A nanobody against the single-stranded DNA-binding protein of Bartonella

The nanobody covered a surface of Bartonella single-stranded DNA-binding protein made mostly of β-strands and the loops between them. A turn rich in small residues lay on one side, a partly hydrophobic stretch of sheet in the middle, and the tail of the target chain on the other side. The structures and effects described here come from a prediction model, not from measurement, and real binding may differ.

Target sequence: MLNKVTLIGYLGADPEGKMMPSGAEIVNFQLATSQSYTDKETHQKIKKTEWHSVVIFNPQLAKIALQYLNKGSKIYLEGQLQTRKWQDKKGQDHSTTEIILPQYKSK

Starting nanobody: QVQLVESGGGLVQAGDSLRLSCAASGRTDDIFAMGWFRQAPGKERERVASIYLYSGFTDYADSVKGRFTISRDNAKRTLYLQMNTLKPEDTAVYYCAADDYYYQSYWGQGTQVTVSS

Both chains are numbered sequentially, so nanobody positions do not follow an antibody numbering scheme. Every change was made in the nanobody, and each mutant was built on the best design so far and compared with it.

1. The Y54→D mutant showed better predicted binding. The tyrosine in CDR2 had rested against target Q103 and K105, whereas the aspartate touched only Q103. An acid might suit this lysine-bearing tail, but no salt bridge appeared, so the contacts did not explain the gain. The change was carried forward.

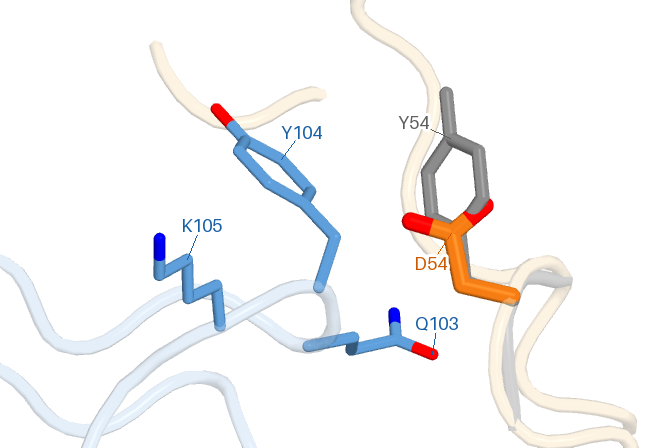
Y54→D beside target Q103, Y104 and K105, with the old side chain in gray, the new one in orange and the target's residues in blue. These views use one predicted model apiece and draw its polar contacts as dashes; some don't hold up in repeat predictions, and the text doesn't count them.

2. The S105→L mutant was expected to lose much of its affinity. This CDR3 serine lay against target P21 in the turn, and with leucine there the model could no longer place the nanobody reliably. The proline probably left too little room for a larger, branched neighbor.

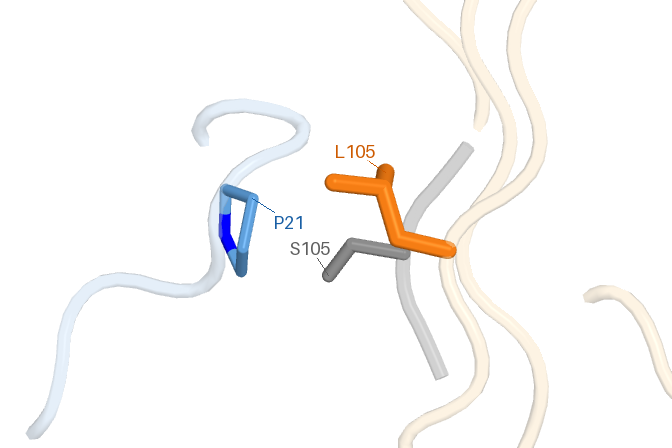
S105→L next to target P21.

3. The computed verdict on G35→R was greatly reduced binding. The glycine, at the end of CDR1, only grazed target S22, and the arginine mutant had no dependable binding mode. Having no side chain may have been what let this position sit so near the turn, where a long, charged one would be hard to fit.

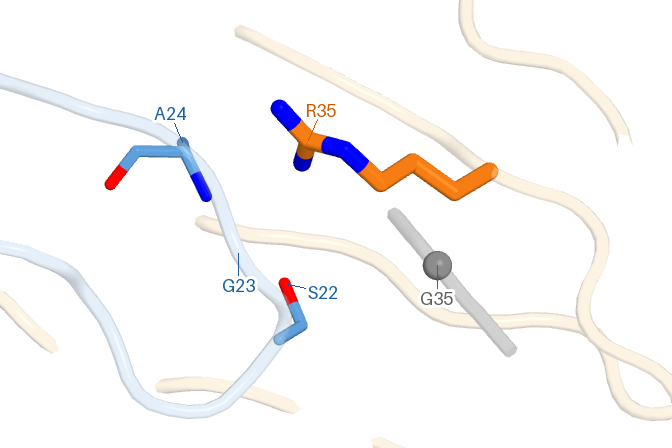
G35→R near target S22, G23 and A24.

4. For A33→N, the model predicted impaired binding. The CDR1 alanine had brushed target S22 and A24. Asparagine pressed more firmly on A24, and nanobody L53 gained a backbone hydrogen bond to target Q103. However, nanobody S50 lost target G23, and nanobody D99 and W107 both lost target P21. The extra bulk seemed to have nudged the turn out of its seat.

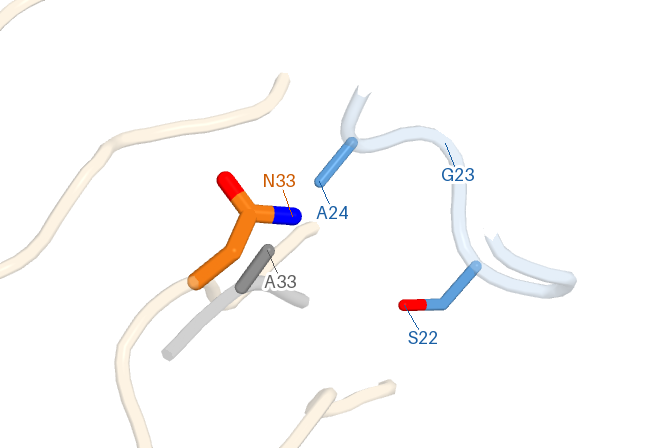
A33→N with target S22, G23 and A24.

5. The S50→T + Y52→E + A97→T + Y102→L mutant showed far poorer predicted binding. In CDR2, S50 had touched target G23, while Y52 had lain against target A24, P59 and Q103 and hydrogen-bonded to the E25 backbone. In CDR3, A97 had skimmed target P21 and S22, and Y102 had met target Q82 and R84. No convincing complex remained. Trading a well-seated ring for an acid near target E25 was a plausible cause, but the four changes could not be separated.

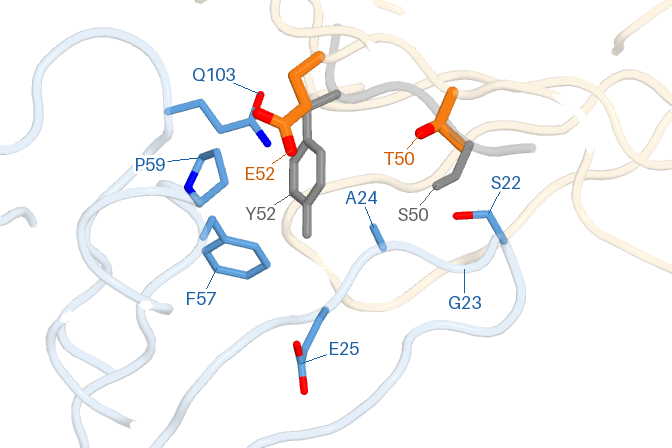
Y52→E and S50→T with target S22 to E25, F57, P59 and Q103.

6. The A33→V + S55→E + Y101→W + Y102→R mutant was predicted to suffer a large loss of affinity. Besides A33 and Y102, this altered CDR2 S55, whose backbone hydrogen-bonded to target Q103, and CDR3 Y101. That tyrosine had nestled against target F57, P102 and Y104, with hydrogen bonds to Q82 and the Q103 backbone. The model found no secure placement. Crowding at positions 33 or 101, or an arginine facing target R84, could each have contributed.

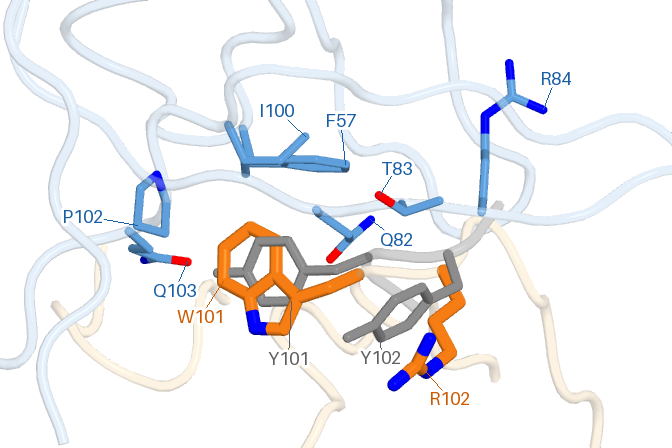
Y101→W and Y102→R among target F57, Q82, R84, P102 and Q103.

7. The predicted verdict on Y102→S was essentially unchanged binding. Serine hardly reached target Q82 and R84, where the ring had rested. Nanobody D99 lost target P21, and nanobody Y101 lost its bond to the target Q103 backbone, but nanobody Y103 picked up target V55 and F57. The loop apparently resettled at little net cost, suggesting that this ring was dispensable. The best design so far kept its tyrosine.

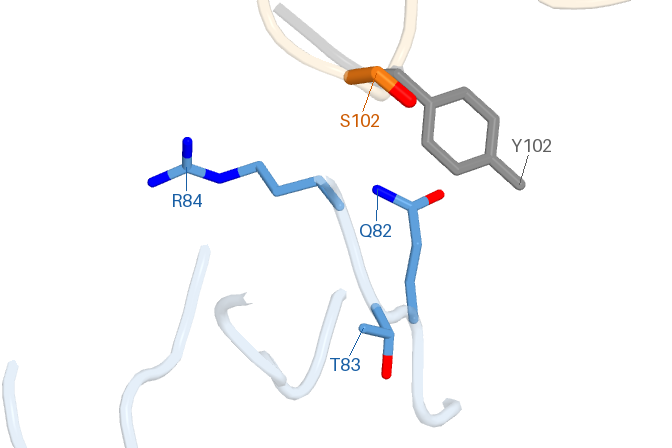
Y102→S beside target Q82, T83 and R84.

8. For F32→L, the model returned severely impaired binding. This CDR1 phenylalanine had spanned target A24, I26 and F57, with a backbone hydrogen bond to Q103. Leucine left the complex poorly defined. Since it is also hydrophobic, the patch probably needed the reach and flat face of the ring.

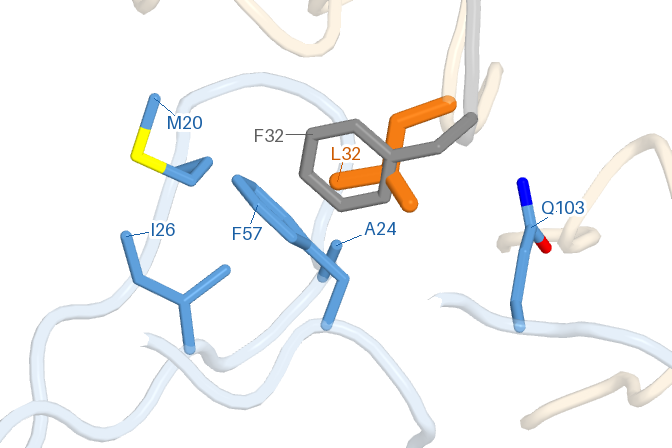
F32→L against target M20, A24, I26, F57 and Q103.

9. The Y52→L mutant showed much poorer binding in the prediction, and no trustworthy orientation emerged. Leucine has neither the ring that lay among target A24, P59 and Q103 nor a hydroxyl to offer the target E25 backbone. Changing this position alone was thus enough to unsettle the complex, consistent with mutant 5, though ring and hydrogen bond were not tested separately.

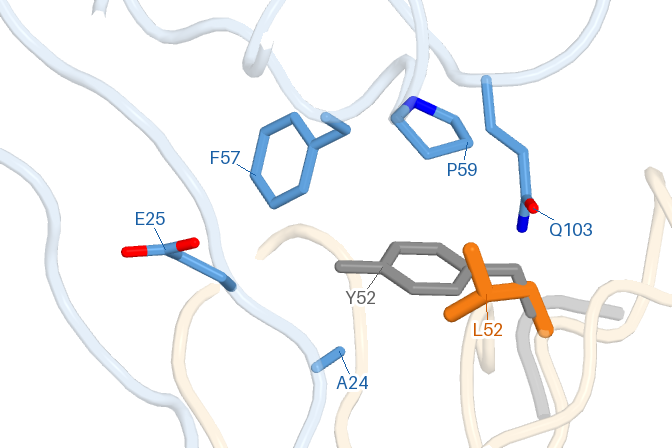
Y52→L among target A24, E25, F57, P59 and Q103.

10. The Y103→M mutant was expected to gain affinity. The CDR3 tyrosine had contacted target I26 and R84, and methionine kept both while adding target V55 and F57. Nanobody S55 also settled against target Q103, although nanobody D99 let go of target P21. A slim, flexible chain presumably fitted this hydrophobic part of the sheet better than a rigid ring. The change was carried forward alongside D54.

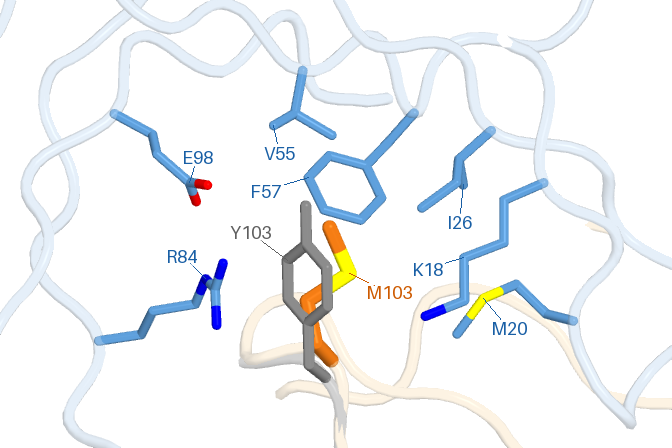
Y103→M with target I26, V55, F57, R84 and E98.

11. The modelled verdict on Y101→A was sharply reduced binding. Alanine kept the backbone hydrogen bond to target Q82 but gave up target F57, P102 and the bond to the Q103 backbone. Nanobody Y52 and S55 lost their hold on target Q103 as well. The tyrosine therefore seemed to steady the target's tail for CDR2, in addition to making its own contacts.

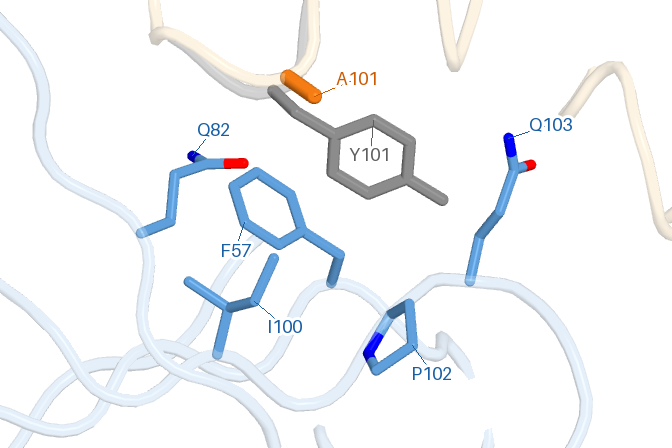
Y101→A near target F57, Q82, I100, P102 and Q103.

12. For S55→A, the model gave practically unaltered binding. Serine had touched and hydrogen-bonded to target Q103. Alanine still touched it, bonded to it through the backbone, and also met target P59. The hydroxyl appeared unnecessary, but removing it brought no clear benefit, and the change was not adopted from this mutant.

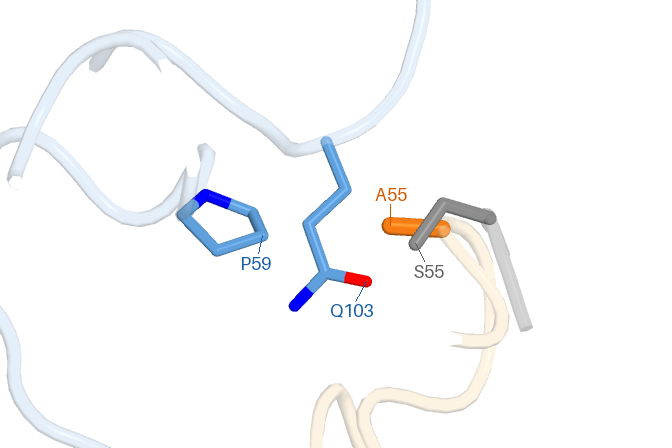
S55→A beside target P59 and Q103.

13. The F32→S + S50→T + D99→S + Y101→L mutant showed far weaker predicted binding and could not be positioned with confidence. It removed two rings that met target F57 and enlarged the residue against target G23. It also replaced CDR3 D99, which had touched target M20 and hydrogen-bonded to both the side chain and backbone of S22. Mutants 8 and 11 made the lost rings likely suspects, but no change's share could be isolated.

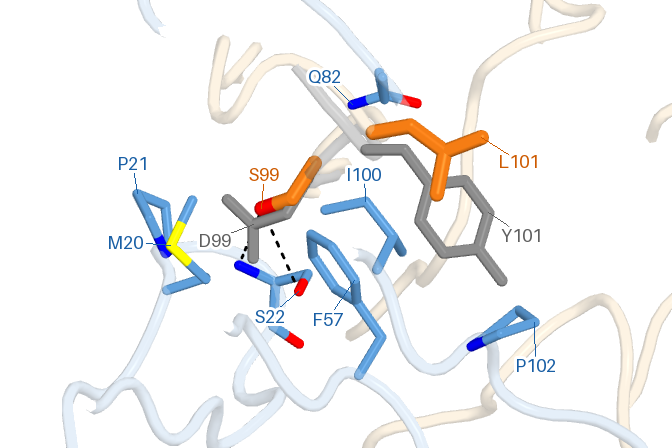
Y101→L and D99→S with target M20, P21, S22, F57, Q82 and P102.

14. The M34→R + S55→A + G56→D + M103→K mutant was predicted to gain affinity. Position 34 in CDR1 only grazed target S22 before and after, and position 56 in CDR2 had no lasting target contact. A55 behaved as in mutant 12, and nanobody F32 gained contact with target Q103. Lysine at 103 lost target F57 but still lay along I26, V55 and R84, adding a hydrogen bond to target N28 and a salt bridge to target E98. Those polar partners may have outweighed the nearby positive charge of R84. This was an attractive explanation, but the lysine was never tested alone. All four changes were carried forward.

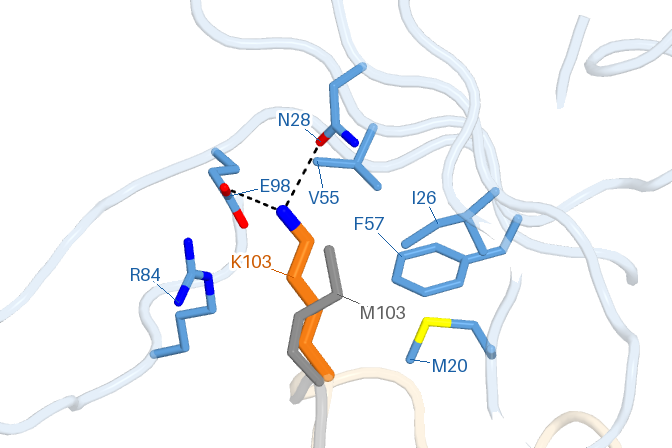
M103→K among target I26, N28, V55, F57, R84 and E98.

15. The computed verdict on Y102→F was about the same binding. Phenylalanine lay against target Q82 and R84 just as tyrosine had, so the hydroxyl seemed to add little. This agreed with the tolerance for serine in mutant 7, and the tyrosine stayed.

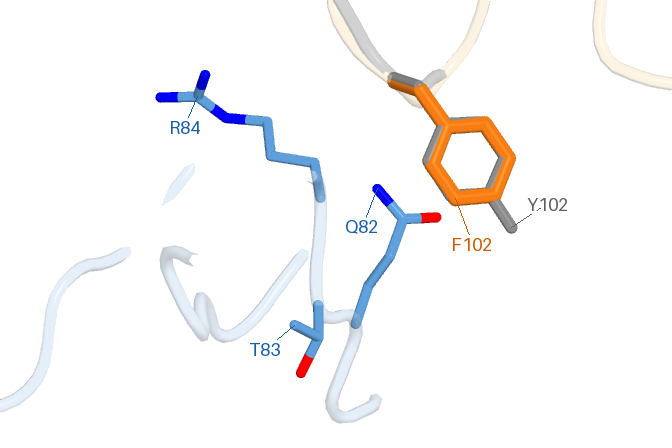
Y102→F beside target Q82, T83 and R84.

16. For Y101→S, the model predicted impaired binding. Only the backbone hydrogen bond to target Q82 survived, while the contacts with target F57, P102 and Y104 and the bond to the Q103 backbone disappeared. Nanobody D54 and A55 also lost their backbone hydrogen bonds to target Q103. As with alanine, a small residue here apparently loosened the grip of CDR2 on the tail.

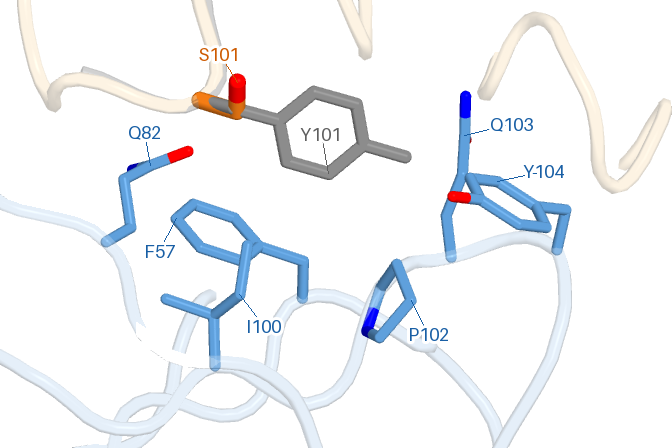
Y101→S near target F57, Q82, P102, Q103 and Y104.

17. The R34→Y mutant showed poorer predicted binding. Both residues made only glancing contact with target S22, so the contacts offered no explanation. This position usually points into a nanobody's core, and an indirect effect on CDR1 was possible. Arginine was retained.

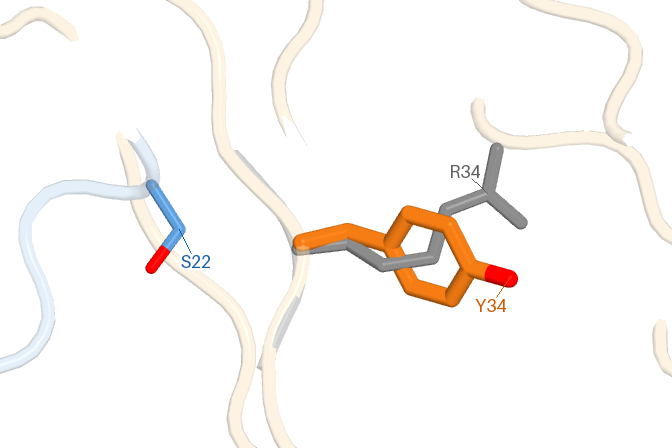
R34→Y near target S22.

The best design overall was mutant 14, which differed from the start by M34→R + Y54→D + S55→A + G56→D + Y103→K. Its predicted binding was far better than that of the starting nanobody, although the modelled interface was only moderately confident.

Final nanobody: QVQLVESGGGLVQAGDSLRLSCAASGRTDDIFARGWFRQAPGKERERVASIYLDADFTDYADSVKGRFTISRDNAKRTLYLQMNTLKPEDTAVYYCAADDYYKQSYWGQGTQVTVSS

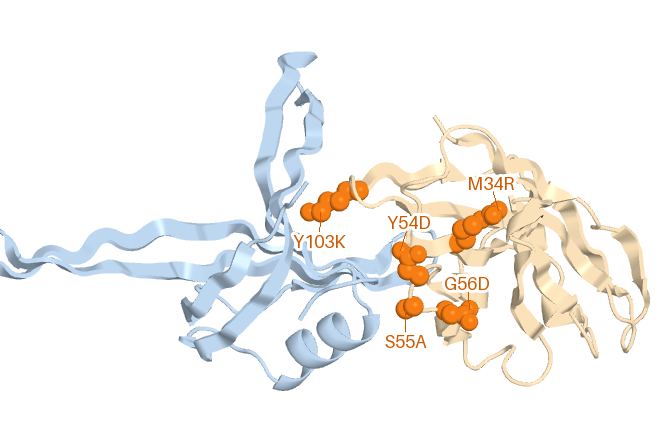
The whole final complex, with the target in pale blue, the nanobody in pale orange and the side chains that differ from the start as orange spheres.

For this target, the predictions favored three aromatic anchors on the nanobody: F32 over target A24, I26 and F57; Y52 by target P59 and the E25 backbone; and Y101 against target F57, P102 and the tail. At nanobody position 103 they favored a long, flexible side chain across target I26 and V55, either methionine or, in the company of other changes, a lysine reaching target N28 and E98. Around the target's P21–G23 turn they favored keeping nanobody A33, G35 and S105 small. Nanobody D99 hydrogen-bonded to that turn, though its importance was not tested alone.

Near target Q103, aspartate was preferred to tyrosine at nanobody position 54, and either serine or alanine served at 55. Nanobody position 102 was permissive, accepting serine or phenylalanine in place of tyrosine. The predictions argued against adding bulk around the turn, putting tyrosine at nanobody position 34, or replacing an anchor ring with a smaller side chain, even a hydrophobic one.